Stepwise edits to a nanobody against a DUF2171 domain-containing protein

The target was a DUF2171 domain-containing protein from Alphaproteobacteria.

Target sequence: MADHDHSAIKEHMHVIGADGVHIGTVYHLDGERIKLTRADSGDGRHHYLPAGLVASVDGDTVRLSANAANAVDLFEE

Starting nanobody, numbered sequentially along the chain: QVQLVESGGGLVQPGGSLRLSCAASGIDIYNQPVGWYRQAPGKQRELVARSYMYSNPKYADSVKGRFTISRDNDKSTVYLQMNSLKPEDTAVYYCNIIYINIEARKLTWSWGQGTQVTVSS

Predicted complex (target, then binder):
Amino acid sequence: MADHDHSAIKEHMHVIGADGVHIGTVYHLDGERIKLTRADSGDGRHHYLPAGLVASVDGDTVRLSANAANAVDLFEE
Amino acid sequence: QVQLVESGGGLVQPGGSLRLSCAASGIDIYNQPVGWYRQAPGKQRELVARSYMYSNPKYADSVKGRFTISRDNDKSTVYLQMNSLKPEDTAVYYCNIIYINIEARKLTWSWGQGTQVTVSS
């Protein structure tokens, strides 16, 4: 399916769901996972999203293939 | 304004049971992920259980088979049934709700003030 360049994912980028709703902020790419900042997290913890969930990277924005509410279900610890 | 109030905590002996309640106001919980976290002294807050609209509930491994999350949407209330309690379950228990804040266009997390659970002989 869509295969895209994870190297474009940089610190401070916005992470949004497929529906455009803000989920969090990139801290750094950690292998096959995107580590999100604690400061932009509702429970004050780093959460990880699988990098395979990324649909596109455009400007300073990482868009996921899942809506924001569903992406919460995919958070890794 | 979204408000969450936890209740049902207390002192219980090991092996005992408690049922926590989380009453929500200012929001319809029907479509929203609602969860229970806990925080023991000197530890970070951890997810205990979360209920979703379309997915099976998630549980922390340490509570699987002992804790059950449920909800009563008519009463805007989420429950945590805690069975076979252990001293390690001692913590303040917080409920939370995750919803889309339309004005901010972002996921928003709202928390209750917590209810103390103490498991001690």

All structures and binding effects were computed rather than measured, and may be in error.

Step 1. The binder received three edits: Y to T at position 52 and S to K at position 55, both in CDR2, and I to W at position 100 in CDR3. The starting design had no reliable placement on the target, so its contacts were unknown. As modeled, the combination appeared to impair binding. The variant could not be placed reliably either, leaving the result unexplained, and the starting design remained the baseline.

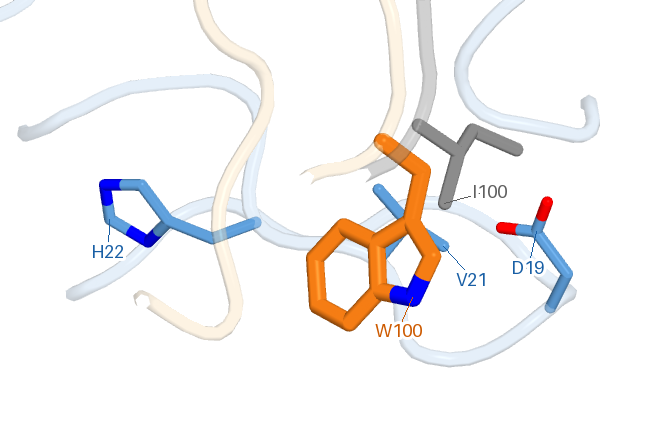
I to W at position 100 near target D19, V21 and H22, with the old side chain gray, the new one orange and target residues blue. Here and below, any dashes link polar atoms that lie close in one sampled model; the text goes by what most predictions agree on, which may be fewer bonds.

Step 2. The edit was S to R at position 55, where the serine had no assignable contacts. It was predicted to be favorable for binding and entered the baseline. The binder now took a defined position, with R55 hydrogen-bonding to the backbone of target D73 and F75 and resting against L74. Arginine's long reach and hydrogen-bond donors probably suited the backbone carbonyls at this helix end.

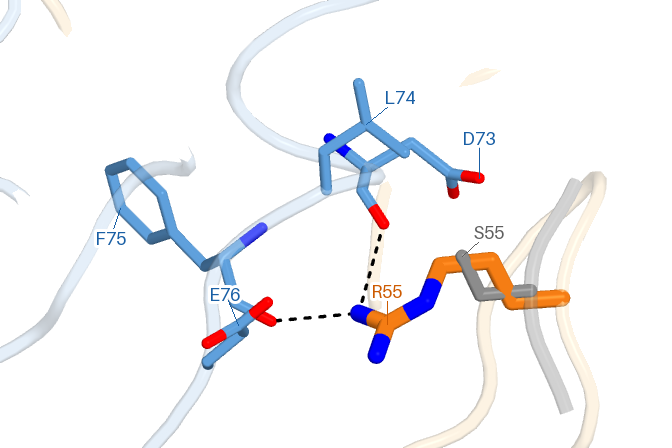
S to R at position 55 near target D73, L74, F75 and E76, with the old binder superposed on the new pose.

Step 3. In CDR3, the edit was L to V at position 107. The leucine had shared a backbone hydrogen bond with target H22 and touched I23, V72 and F75. Predicted affinity went sharply up, and the edit was kept. Valine retained these contacts except that with F75. Its compact, beta-branched side chain may have fitted better and favored an extended backbone beside the target strand.

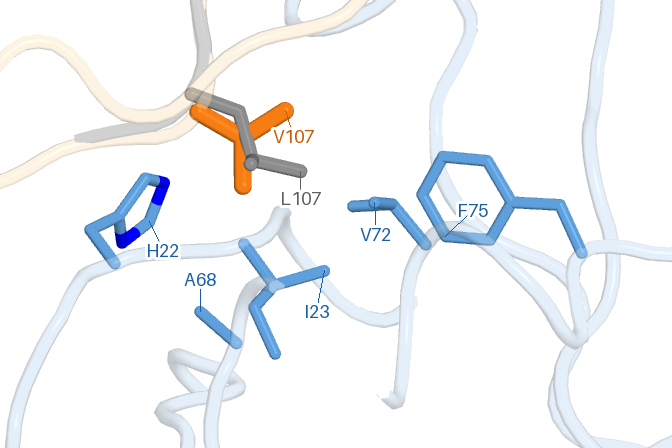
L to V at position 107, with target H22, I23, A68, V72 and F75.

Step 4. The edit R to M at position 105 replaced a CDR3 arginine that hydrogen-bonded to the backbone of target D19 and, through its own backbone, to that of H22. Modeled binding appeared essentially unaffected, and the baseline stood. Methionine kept the H22 bond and lay against target V21, perhaps offsetting the lost D19 bond.

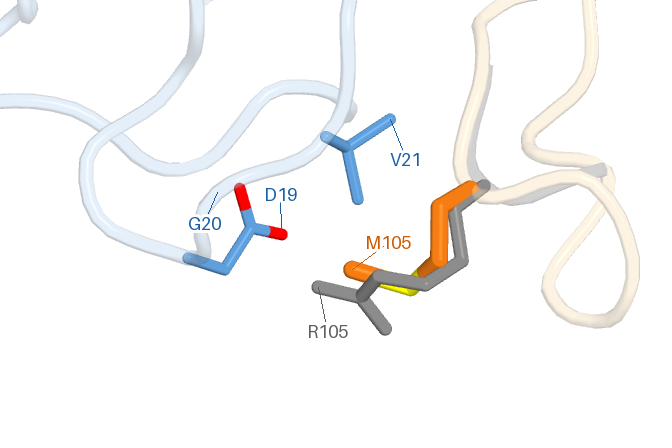
R to M at position 105, with target D19, G20 and V21.

Step 5. In CDR2, the edit was Y to H at position 54. The tyrosine had leaned on target D73 and hydrogen-bonded to it through the binder backbone. The edit was predicted to be roughly neutral for binding and was not adopted. Histidine kept only the backbone bond, suggesting that the side-chain packing mattered little.

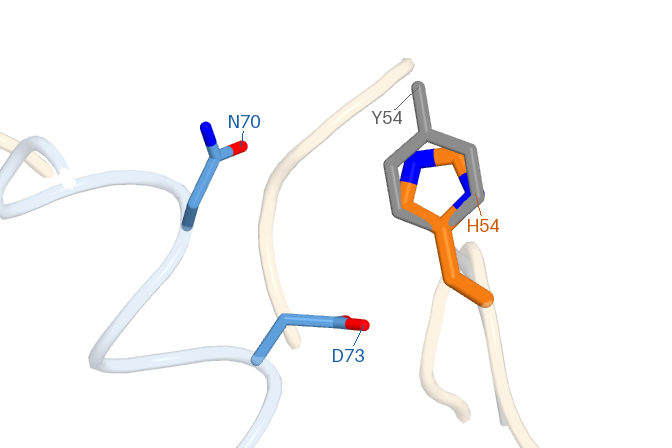
Y to H at position 54, with target N70 and D73.

Step 6. The edits were R to Y at position 50, Y to L at position 52 and V to S at position 107. In CDR2, R50 had grazed target E77 and Y52 had rested on D73, while binder V107 had engaged target H22, I23 and V72. Computed affinity went sharply down, and the baseline was retained. No dependable binding geometry emerged. Serine probably suited the nonpolar patch poorly, although its effect was not isolated.

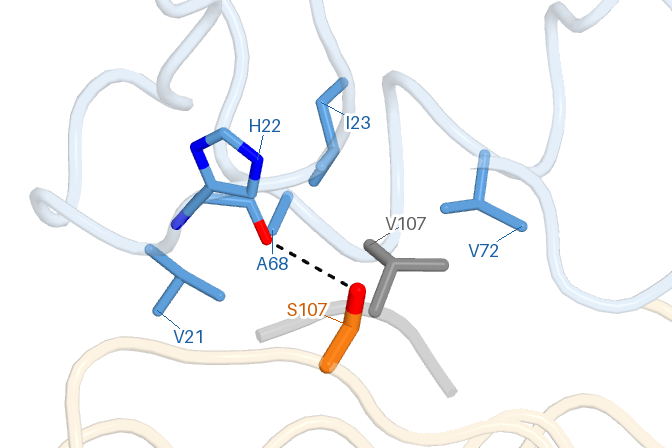
V to S at position 107, with target V21, H22, I23, A68 and V72.

Step 7. This step combined P to V at position 33 in CDR1 with K to R at position 106 in CDR3. The proline had contacted target V72, and the lysine target H22. In the model, the pair appeared to enhance binding, and both were carried forward. Binder V33 touched target V72 and D73, while R106 kept the H22 contact and added a salt bridge with target D40. The wider packing, the charge pairing or both could have been responsible.

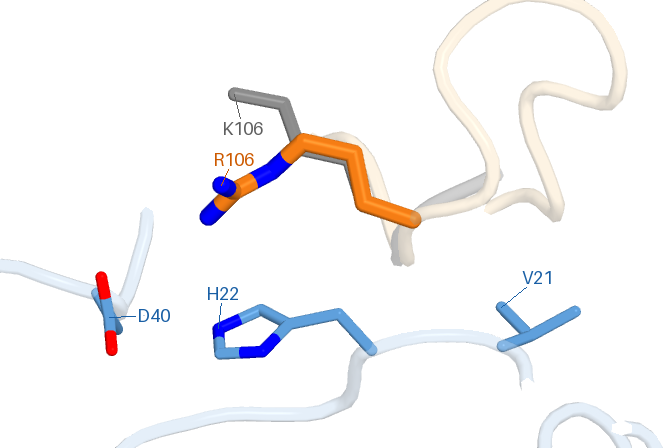
K to R at position 106, with target V21, H22 and D40.

Step 8. The edit Y to N at position 52 replaced the ring lying against target D73. It was predicted to be strongly unfavorable for binding and was discarded. Asparagine scarcely reached D73. Binder Y54 and R55 also lost their hydrogen bonds to target D73 and F75, respectively, and binder W109 lost contact with target S41. The ring may therefore have braced the surrounding interface.

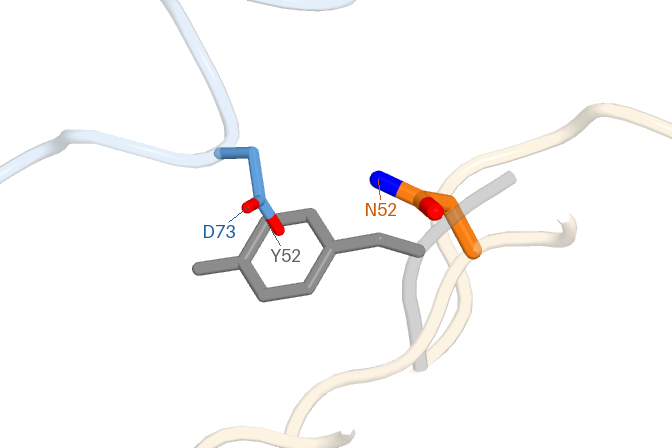
Y to N at position 52 near target D73, with the old binder superposed on the new pose.

Step 9. The same tyrosine, against target D73, underwent the edit Y to L at position 52. Predicted affinity went down, and the baseline stood. Leucine still contacted D73, binder Y54 gained packing there, and binder K58 gained a hydrogen bond to the target F75 backbone. However, binder R55 lost its bonds to the target backbone, which plausibly outweighed those gains.

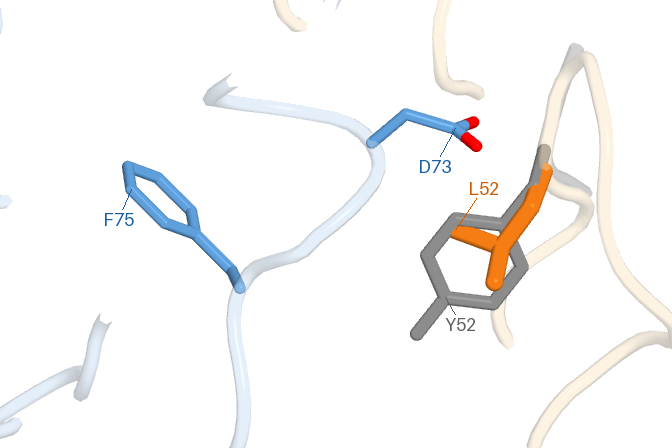
Y to L at position 52, with target D73 and F75.

Step 10. The edits were R to Y at position 50, Y to G at position 52 and, in CDR3, I to V at position 98. In this baseline, the arginine formed a salt bridge with target E77, the tyrosine touched D73, and the isoleucine touched V72. The modeled combination appeared to impair binding severely and was dropped. Binder Y50 hydrogen-bonded to target E77 and the F75 backbone, G52 hardly met D73, and V98 stayed against V72. Binder L47 gained contact with target R45, but hydrogen bonds from binder R45 to target R45 and from binder R55 to target D73 disappeared, as did binder W109's contact with target S41. Removing the ring at 52 probably contributed, as in step 8, and the lost salt bridge may have too.

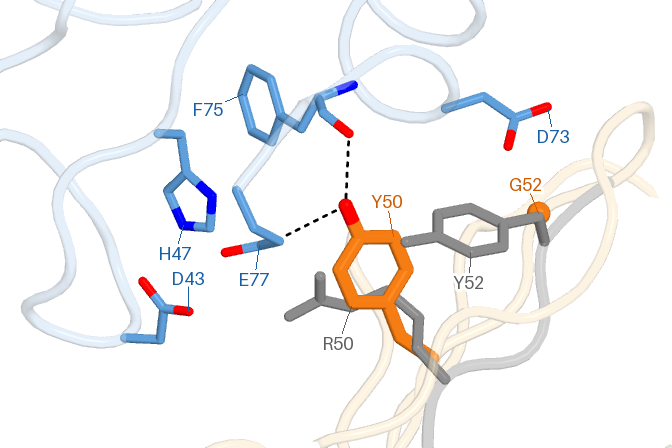
R to Y at position 50 and Y to G at position 52, with target D43, H47, D73, F75 and E77.

Step 11. CDR3 received I to F at position 100, V to N at position 107 and W to S at position 109. The isoleucine had covered target V21, A68 and A69; the valine had engaged H22, I23 and V72; and the tryptophan had spanned S41, G42, D43 and H47. The set was predicted to be highly unfavorable for binding and was not kept. The variant could not be positioned reliably, possibly because polar side chains replaced nonpolar packing or because phenylalanine crowded the helix.

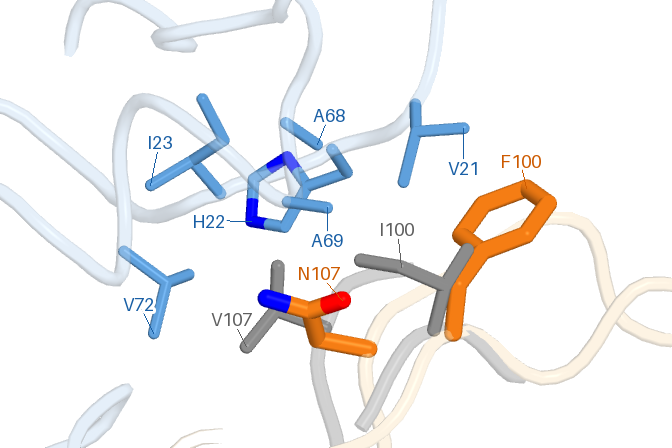
V to N at position 107 and I to F at position 100 near target V21, H22, I23, A68, A69 and V72, with the variant superposed on the earlier design's pose.

Step 12. The edits were V to G at position 33, Y to W at position 54 and R to Y at position 106. The valine had touched target V72 and D73, the tyrosine's backbone had bonded to D73, and the arginine had contacted H22 and paired with D40. Expected affinity fell steeply, so the baseline was unchanged. No trustworthy pose was available to explain this, although lost packing, lost charge pairing and added bulk were all candidates.

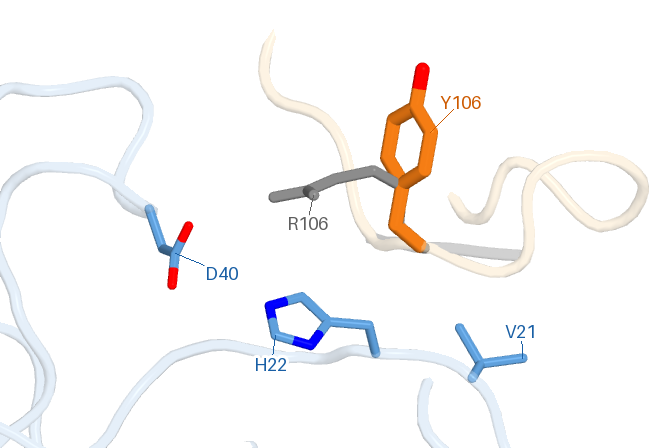
R to Y at position 106, with target V21, H22 and D40.

Step 13. CDR2 received Y to F at position 52, M to V at position 53 and K to V at position 58. The tyrosine and methionine had lain against target D73, the methionine also bonding to it through the backbone, and the lysine had touched E77. As modeled, the set appeared to enhance binding, and it became the baseline. Binder F52 preserved the ring contact, V53 kept only the backbone bond, V58 made no persistent contact, and W109 left target S41. These contacts did not explain the gain, and no single edit could be credited.

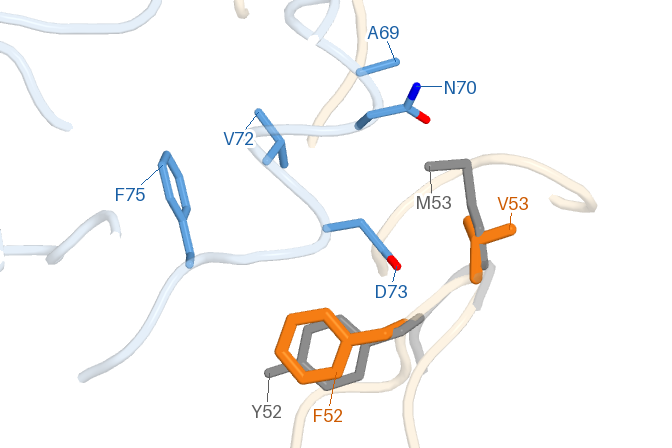
Y to F at position 52 and M to V at position 53, with target A69, N70, V72, D73 and F75.

Step 14. The edit R to N at position 106 replaced the arginine that lay on target H22 and paired with D40. It was predicted to be unfavorable for binding and was discarded. Asparagine only brushed target V21 and H22, presumably being too short to pack well and lacking the charge for a salt bridge.

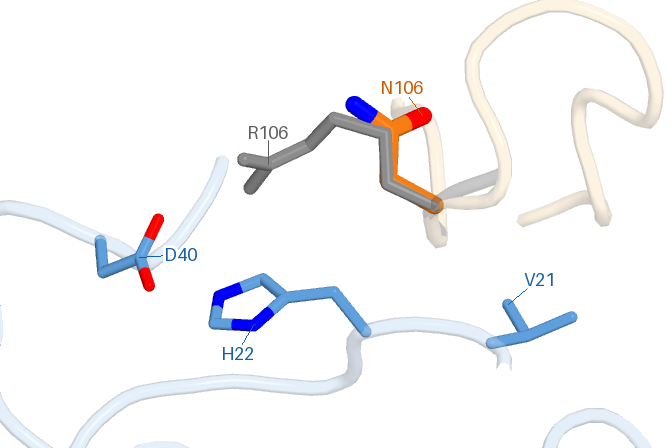
R to N at position 106, with target V21, H22 and D40.

Step 15. The edit was F to L at position 52, where phenylalanine had rested on target D73. Computed affinity went down, and phenylalanine stayed. Leucine made only marginal contact with D73, again suggesting that a flat ring fitted here better than a branched chain.

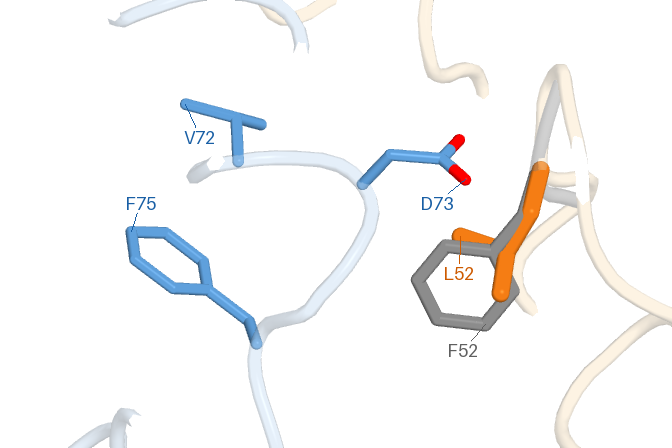
F to L at position 52, with target V72, D73 and F75.

Step 16. The edits were R to N at position 55, I to Y at position 98 and W to K at position 109. The arginine had bonded to the backbone of target D73 and F75 and touched L74, the isoleucine had met V72, and the tryptophan had covered G42, D43 and H47. In the model, the combination appeared to impair binding greatly, and it was not adopted. No reliable placement remained. Lost hydrogen bonds, crowding at target V72 and lost aromatic packing could each have contributed.

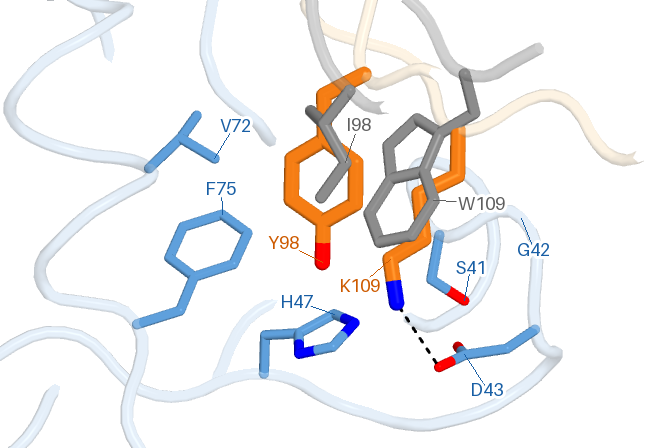
W to K at position 109 and I to Y at position 98, with target S41, G42, D43, H47, V72 and F75.

The best design carried the edits of steps 2, 3, 7 and 13. It had a confidently modeled interface and was predicted to bind far better than the starting nanobody.

Final sequence: QVQLVESGGGLVQPGGSLRLSCAASGIDIYNQVVGWYRQAPGKQRELVARSFVYRNPVYADSVKGRFTISRDNDKSTVYLQMNSLKPEDTAVYYCNIIYINIEARRVTWSWGQGTQVTVSS

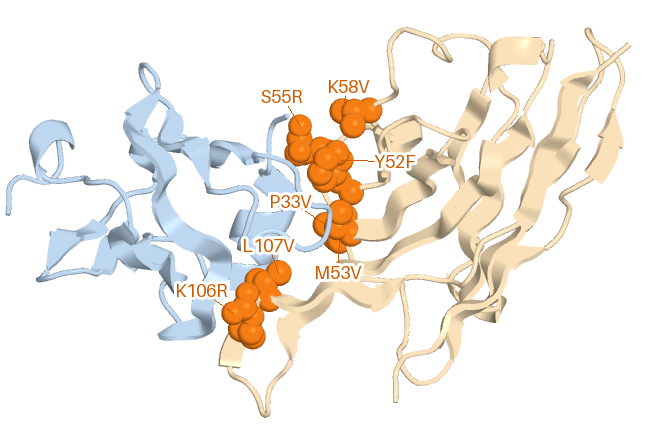
The whole final complex, with the target pale blue, the binder pale orange and side chains differing from the start as orange spheres.

Overall, the predictions favored a binder that held the target's helix end with CDR2 and its H22 strand with CDR3. Single edits supported arginine at binder position 55 for backbone hydrogen bonds, an aromatic ring at 52 against target D73, compact valine at 107 against I23 and V72, and arginine at 106 beside D40. Less directly, the models supported nonpolar side chains at binder positions 33, 98 and 100, tryptophan at 109, and arginine at 50 pairing with target D43 and E77, alongside untested framework contacts from binder Y37, L47 and W111. Binder positions 53, 54 and 105 bonded through their backbones and appeared more tolerant. The predictions disfavored non-aromatic residues at 52, a short neutral residue at 106, and combinations that put polar residues at 107 or 109.